# Side-chain replacements in a minibinder against bacteriochlorophyll 4-vinyl reductase

The target is bacteriochlorophyll 4-vinyl reductase from Gammaproteobacteria, or possibly one domain of it: MNAPVASPPPNDGIARIGPNSVLQLVPLMDDVLGKEERDRLMQLSGMNELPADQGMMAETPAAALHQALRANHPVLAPALSNRAGERTADYIIKHRIPTAALRVMRHLPPWLSAPLLASVIEKHAWTFAGSGRFKVLSKSPLVFALYDNPVVRGEHSPEPICDWHSAVFQRLFSVIVDPNLRCVETHCCASGDDSCIFEIR

The starting design is a minibinder of 80 residues: NDDISFADFVRRVLRAGGMSEGMIEKIVSDLREAAAQEGKTLDDMTAALKSKLANYSPEQKAEVERDPGAFLVFVIAHFF

Co-folded model of the target and the binder:
């Protein structure tokens, strides 16, 4: 039986995010950049040790790690972040979605399973949005917004850079709903837009 | 239609969408198991469906008739 979604964060004024933002990225950094460089980037991010795989972690170190990766390895960061997002979605499917709920969504036709999955994601968005605000703008076509996204806070890019989020959404929908669905980030906080916009089609 | 059980509402929506009776019954069975994993029954889901409809205006009820799938998704998402 899959574990239920993590409890809401403590009300101590610290913004929190799920640890998979870090736990699924670090092994890829080890493999591609080596452990010394991964340690260096973690230390730059204010992270002395890996977070626990249960509960929530402080958002600032998690966001800083993604930002440090993009800043120090701009050529490799998109692929690493994409692969980390795929691993995060696979973890969610295996460990966070109840088995019967997954069967329901996979048996439903896409015109029902897509909006159902979108609703479930929105209900639990506090686990990945941190201090940002997540909203399903449309269920047909599927359009998501993430306002004030902490993972790209302070970054500037001519193009959208939320590769981790895009990969999570793409993998969830392609595995659960329809293998042909793809996620494209069309607007990004880092590009000066009001929010990160993700379109799944 | 305000007196419809949750399971029969599911069947109506899926049947209108062209699904086979065999697949419909698999989905109803999966929904029963999903409810049980949350400590609930399909009767609890029926109560939730009826409670939502009881609070709907005539226009909201008409919208449910125009797009019953969206209402079904709303009810199911309540339990996940």
């Amino acid at each position: 039986m899959n574990a239920p979604v993590a409890s809401p964060p403590p009300n101590d004024g610290i913004a929190r995010i799920g640890p998979n933002s870090v736990l699924q990225l670090v092994p890829l950094m080890d493999d591609v950049l080596g452990k010394e460089e991964r340690d260096r980037l973690m230390q730059l991010s204010g992270m002395n040790e890996l977070p626990a795989d249960q509960g929530m972690m402080a958002e600032t170190p998690a966001a800083a790690l993604h930002q440090a990766l993009r800043a120090n390895h701009p050529v490799l960061a998109p692929a690493l972040s994409n692969r980390a997002g795929e691993r995060t979605a696979d973890y969610i499917i295996k460990h966070r979605i109840p088995t019967a709920a997954l069967r329901v969504m996979r048996h439903l036709p896409p015109w029902l399973s897509a909006p159902l999955l979108a609703s479930v994601i929105e209900k639990h968005a506090w686990t990945f949005a941190g201090s940002g605000r997540f909203k399903v703008l449309s269920k047909s076509p599927l359009v998501f917004a993430l306002y004030d996204n902490p993972v790209v806070r302070g970054e500037h890019s001519p193009e959208p850079i939320c590769d981790w989020h895009s990969a999570v959404f793409q993998r969830l929908f392609s595995v659960i709903v329809d293998p042909n669905l793809r996620c494209v980030e069309t607007h990004c906080c880092a590009s000066g837009d009001d929010s990160c916009i993700f379109e799944i089609r | 239609n305000d007196d419809i059980s949750f399971a029969d509402f599911v069947r109506r929506v899926l049947r209108a969408g062209g699904m086979s009776e065999g697949m419909i019954e698999k989905i109803v069975s999966d929904l029963r198991e999903a409810a049980a994993q949350e400590g609930k029954t399909l009767d609890d889901m029926t109560a939730a469906l009826k409670s939502k409809l009881a609070n709907y205006s005539p226009e909201q009820k008409a919208e449910v008739e125009r797009d019953p799938g969206a209402f079904l998704v709303f009810v199911i998402a309540h339990f996940f």

The site is a largely helical surface between target residues P98 and H124. Much of it is nonpolar, including A100, V104, L108, W111, L112, L116 and V120, while R103, H107, K123 and H124 supply charged and polar groups.

Binder helix 2 runs along the first part of the site. Its I27 lies against target H107 and L108, its L31 against V104, and its A34 against A100. Binder D30 and E33 form salt bridges with R103, and D30 also hydrogen-bonds to H107. From binder helix 5, V73 covers L112, P115 and L116, and I76 meets L116. The binder's terminal F80 rests on A101, L116 and V120, and its M19 on P109.

All structures and outcomes described here are computed predictions, untested by experiment. Each variant is made from and compared with the template, the best design up to that point.

## Q to E at position 37

With Q to E at position 37, predicted binding is essentially unchanged. The glutamine, in binder helix 2, only grazes target P98, T99 and A100, whereas the glutamate forms a salt bridge with R103. Binder D30, however, loses its own bridge to that arginine while settling against H107. Backbone hydrogen bonds from binder H78 to K123 and from F80 to H124 also disappear. Gains and losses plausibly cancel, and the starting design remains the template.

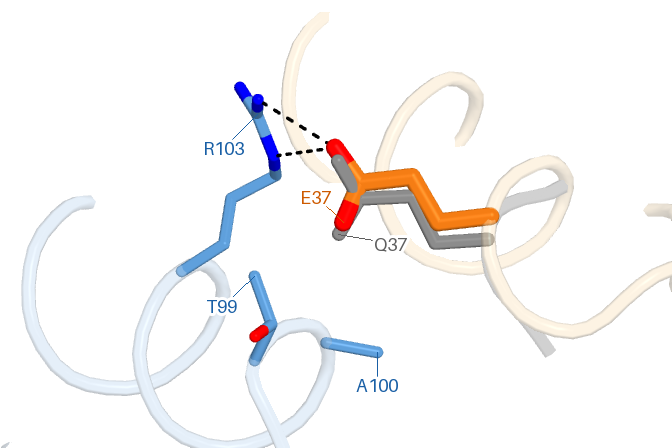
Q to E at position 37 near target T99, A100 and R103, with the old binder laid onto the new pose, the old side chain gray, the new one orange and target residues blue. Here and below, any dashes link polar atoms that lie close in one sampled model; a bond that most other predictions lack is treated as absent in the text.

## G to S at position 17

The variant with G to S at position 17 is predicted to bind more tightly. Glycine at this point in binder helix 1 scarcely reaches target W111, but serine rests against it. A small side chain may fill a gap beside the tryptophan, and replacing a flexible glycine may also steady the helix. S17 is carried forward in the new template.

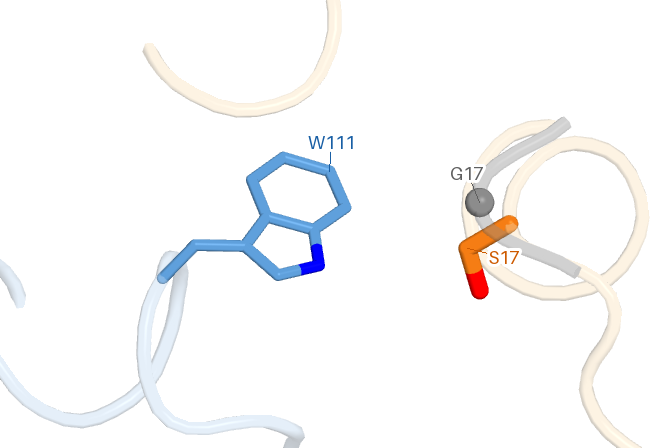
G to S at position 17 beside target W111.

## Q to E at position 37, with S17 present

On the new template, Q to E at position 37 leaves computed binding about where it was. The glutamine skims target residues P98 to A101, and the glutamate skims P98 to A100, this time without a salt bridge. Exchanging one loose contact for another seems to matter little, and Q37 stays.

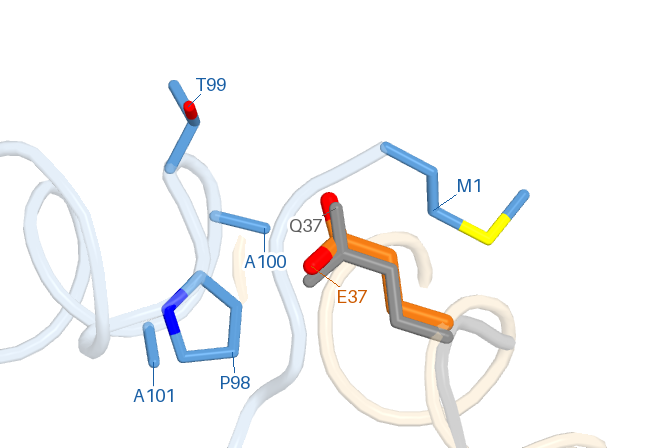
Q to E at position 37 with target P98, T99, A100 and A101.

## I to L at position 27, D to L at 30, E to P at 38 and I to M at 76

Combining I to L at position 27, D to L at 30, E to P at 38 and I to M at 76 is expected to reduce affinity greatly. The variant cannot be placed reliably on the target, so only the old contacts offer clues. Leucine cannot reproduce the polar bonds of binder D30 to target R103 and H107. The fit of I27 against H107 and L108, and of I76 against L116, may also suffer, and proline may distort helix 2 where E38 brushes target N2. No single replacement can be blamed, and none is kept.

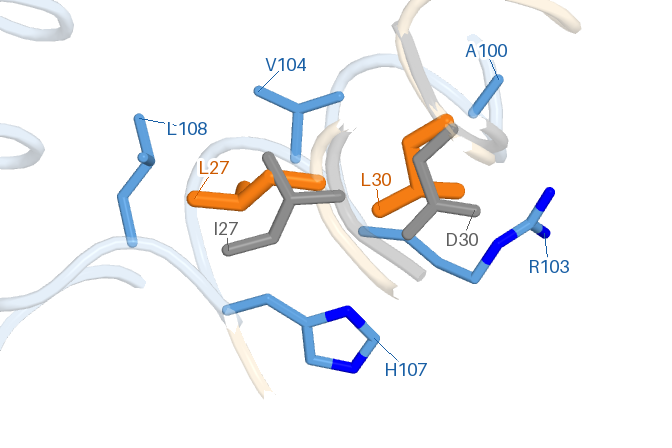
D to L at position 30 and I to L at 27, laid onto the template's pose near target R103, V104, H107 and L108.

## Y to F at position 56

The modelled interaction gets much weaker with Y to F at position 56. The replacement removes a hydroxyl group from a binder loop, where neither residue makes lasting contact with the target. The contacts do not explain the loss. The template keeps Y56.

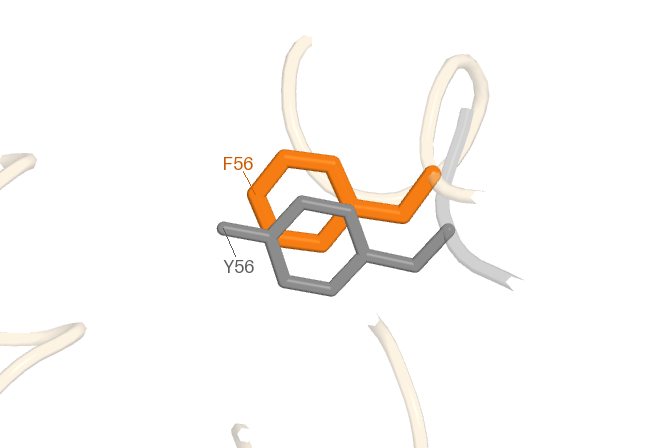
Y to F at position 56, with no target residue close enough to draw.

## V to F at position 13, S to F at 17, D to F at 30 and H to Y at 78

Computed binding goes down steeply with V to F at position 13, S to F at 17, D to F at 30 and H to Y at 78. No dependable bound arrangement emerges. In the template, V13 and S17 lie near target W111, D30 engages R103 and H107, and H78 lightly touches K123. The new rings could crowd W111, and F30 has no charge to offer R103, but these effects cannot be separated. The set is dropped.

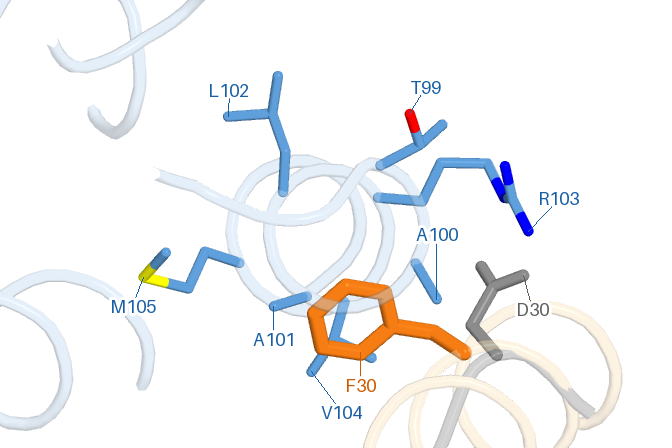
D to F at position 30, laid onto the template's pose beside target residues T99 to M105.

## S to D at position 5

With S to D at position 5, the binder is predicted to bind more weakly. The replacement adds a negative charge to a loop near the binder's N terminus. Neither side chain holds a steady contact with the target, so the interface gives no evident reason for the result. S5 is retained.

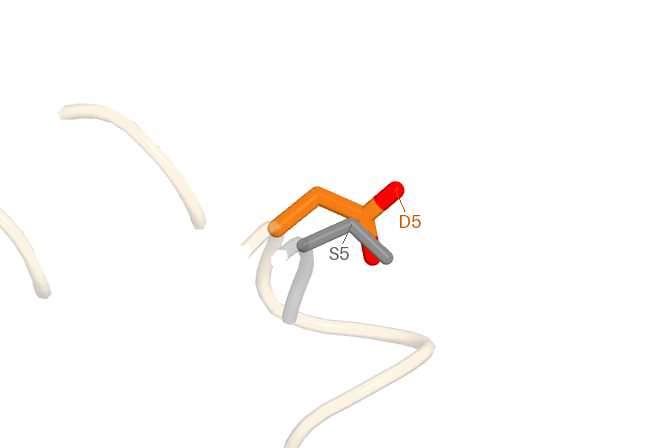
S to D at position 5, with no target residue within drawing range.

## Q to Y at position 37, E to Y at 38, G to L at 69 and F to I at 79

Predicted binding is greatly reduced by Q to Y at position 37, E to Y at 38, G to L at 69 and F to I at 79. Yet glancing contacts give way to closer ones: both tyrosines lie against target P98, and L69 in binder helix 5 presses on W111. Position 79 has no stable target contact before or after. The added bulk may fit poorly or disturb the binder's own packing, though the contacts do not reveal the cause. The template stands.

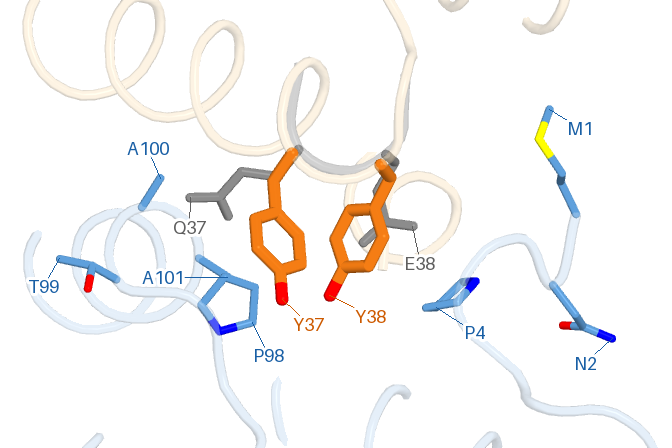
Q to Y at position 37 and E to Y at 38, near target N2, P98, T99 and A100.

## S to P at position 20, Q to E at 37, K to A at 40 and T to S at 41

Together, S to P at position 20, Q to E at 37, K to A at 40 and T to S at 41 are expected to enhance affinity. Where binder Q37 only skims the surface, E37 now sits against target A100 and hydrogen-bonds to its backbone. The other replacements lie in binder loops and make no sustained target contact.

The new bond is an attractive explanation, but E37 alone made no clear difference in either earlier variant. The loop replacements may help position it or may contribute independently. The credit belongs to the group, and all four pass into the template.

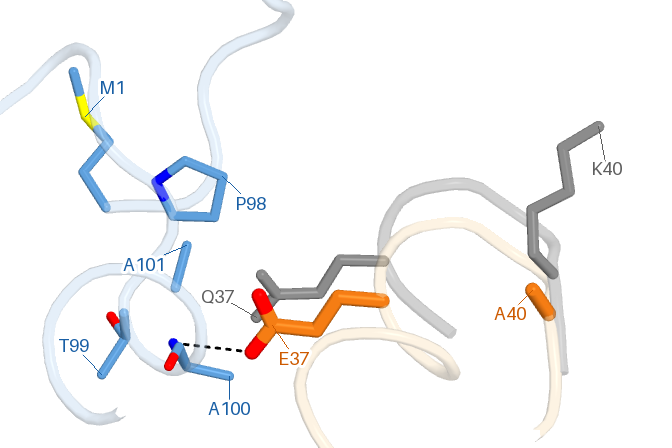
Q to E at position 37 and K to A at 40, with target P98, T99, A100 and A101.

## Y to F at position 56, with P20, E37, A40 and S41 present

This time, Y to F at position 56 leaves predicted binding roughly unchanged. Again neither residue engages the target, and the contacts do not account for the contrast with the earlier large loss. The effect of a replacement may depend on the surrounding sequence. Y56 remains.

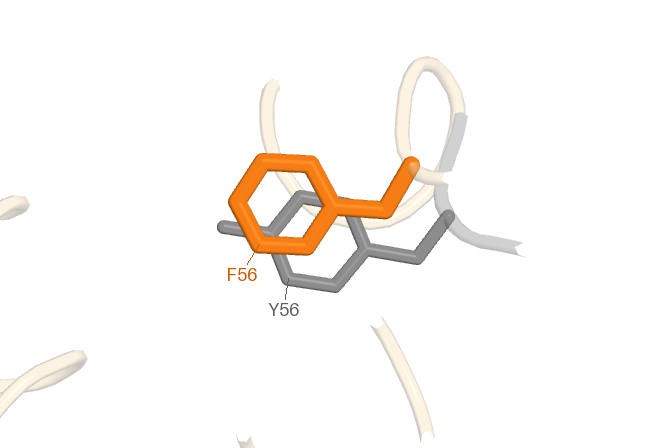
Y to F at position 56, with no target residue near enough to appear.

## S to V at position 17, D to N at 30, L to F at 31 and E to D at 33

The variant carrying S to V at position 17, D to N at 30, L to F at 31 and E to D at 33 is predicted to bind far more weakly. Much of the interface survives: binder V17 meets target W111, D33 pairs with R103, and F31 reaches L108 as well as V104. Binder L72 also gains contact with L112.

N30 hydrogen-bonds to R103 and H107, but lacks the aspartate's salt bridge and its contact with V104. Elsewhere, binder K26 loses its packing against H107, I27 against L108, and F80 against L116. The missing charge and the larger residue at 31 are both plausible causes. None of the replacements is adopted.

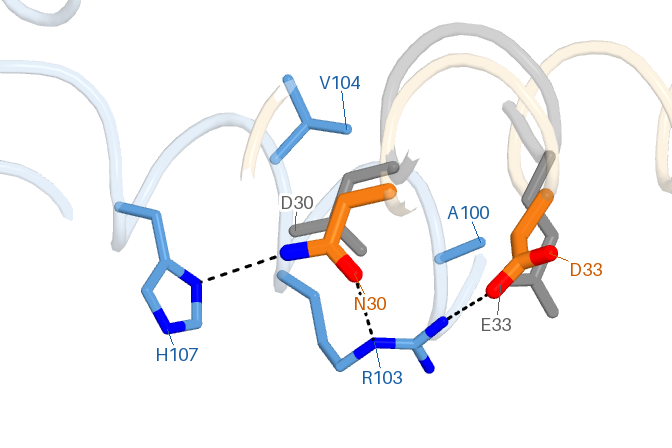
D to N at position 30 and E to D at 33, with target A100, R103, V104 and H107.

## F to E at position 80

F to E at position 80 makes the modelled interaction much weaker. In the template, the terminal ring lies among target A101, L116 and V120, whereas the variant has no trustworthy placement. Glutamate probably fits badly because it gives up the ring's nonpolar surface and brings a charge that is costly to bury there. F80 is kept.

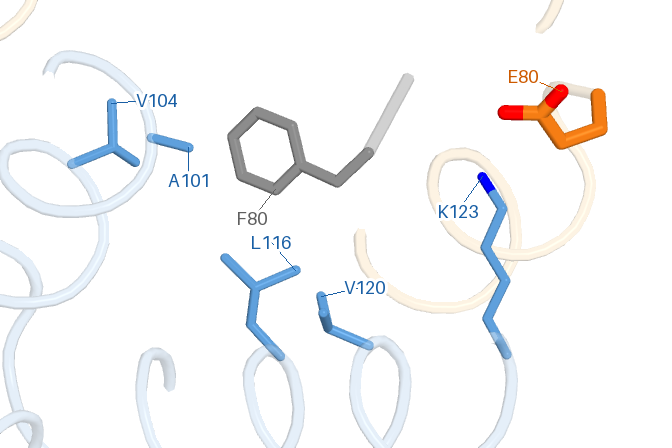
F to E at position 80, laid onto the template's pose among target A101, V104, L116, V120 and K123.

## G to Y at position 69

Computed binding goes down sharply with G to Y at position 69. The tyrosine lies against target W111 and L112, which glycine hardly reaches. Meanwhile, binder V73 loses its contact with L112, and D30 loses both its contact with V104 and its hydrogen bond to H107. Bulk here may prevent the helices from seating properly, which would also fit the earlier variant containing L69. The glycine stays.

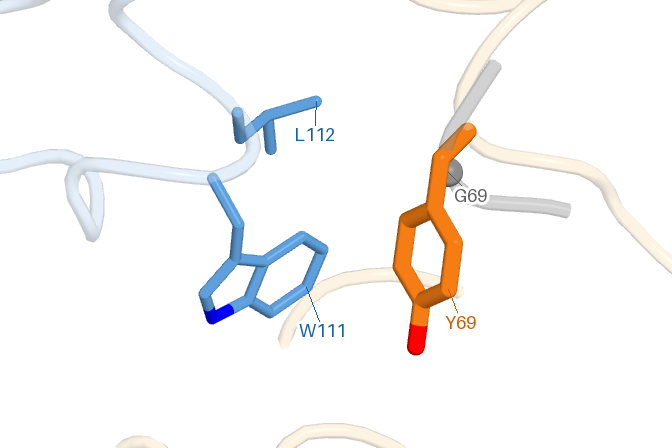
G to Y at position 69 beside target W111 and L112.

## E to R at position 37

E to R at position 37 is expected to reduce affinity severely. The template's glutamate lies against target A100 and bonds to its backbone, but the variant's position on the target is uncertain. Arginine is longer, donates hydrogen bonds where glutamate accepts them, and may be repelled by target R103. Since neutral glutamine is tolerated here, the loss of negative charge is unlikely to be the whole cause. E37 is retained.

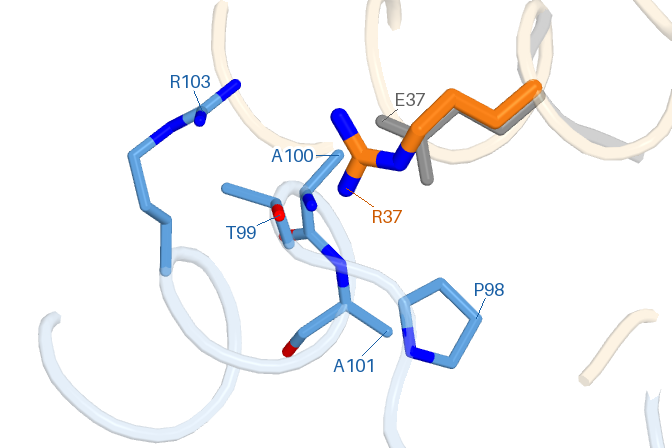
E to R at position 37, laid onto the template's pose near target P98, T99, A100 and R103.

## A to Y at position 77

With A to Y at position 77, predicted binding is strongly reduced. The alanine in binder helix 5 makes only faint contact with target L116, S119 and K123, while tyrosine packs against all of these and V120. The binder also shifts. Its D30 gains packing with H107 and its E37 a salt bridge with R103, but K26 loses contact with H107, and I27 with H107 and L108. The ring appears to win local contact at the expense of the fit along helix 2, and it is not kept.

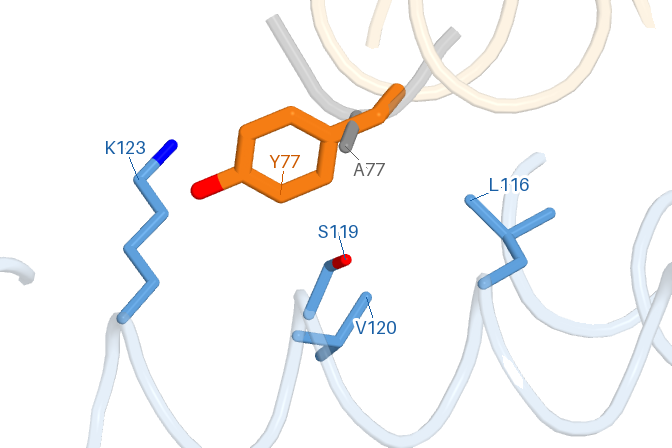
A to Y at position 77 with target L116, S119, V120 and K123.

## The resulting design

The best design overall is predicted to bind more tightly than the starting one. It carries G to S at position 17, S to P at 20, Q to E at 37, K to A at 40 and T to S at 41.

Its sequence is: NDDISFADFVRRVLRASGMPEGMIEKIVSDLREAAAEEGASLDDMTAALKSKLANYSPEQKAEVERDPGAFLVFVIAHFF

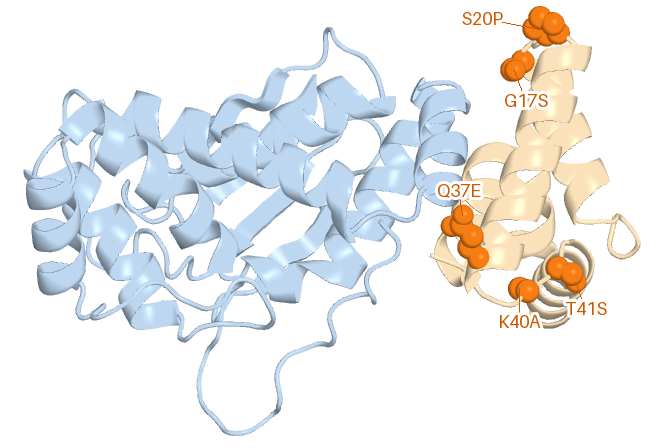
The whole final complex, with the target pale blue, the binder pale orange and the side chains that differ from the start as orange spheres.

## What this target wants from a binder

The predictions favor nonpolar coverage of the target's hydrophobic surface, with acidic side chains around R103. Binder M19, I27, L31, A34, V73, I76 and F80 provide the coverage, although only F80 is probed on its own. On helix 2, D30 and E33 pair with target R103, D30 bonds to H107, K26 lies against H107, and E37 bonds to the A100 backbone. The predicted gain with E37 appears only alongside P20, A40 and S41. Beside target W111, serine is favored over glycine at position 17.

The predictions disfavor an acid at position 80, arginine at 37, and large side chains in place of G69 or A77. Every variant lacking D30 also fares much worse, though always with other replacements present. On this surface, added contact seems useful only when it leaves the existing fit of helices 2 and 5 intact.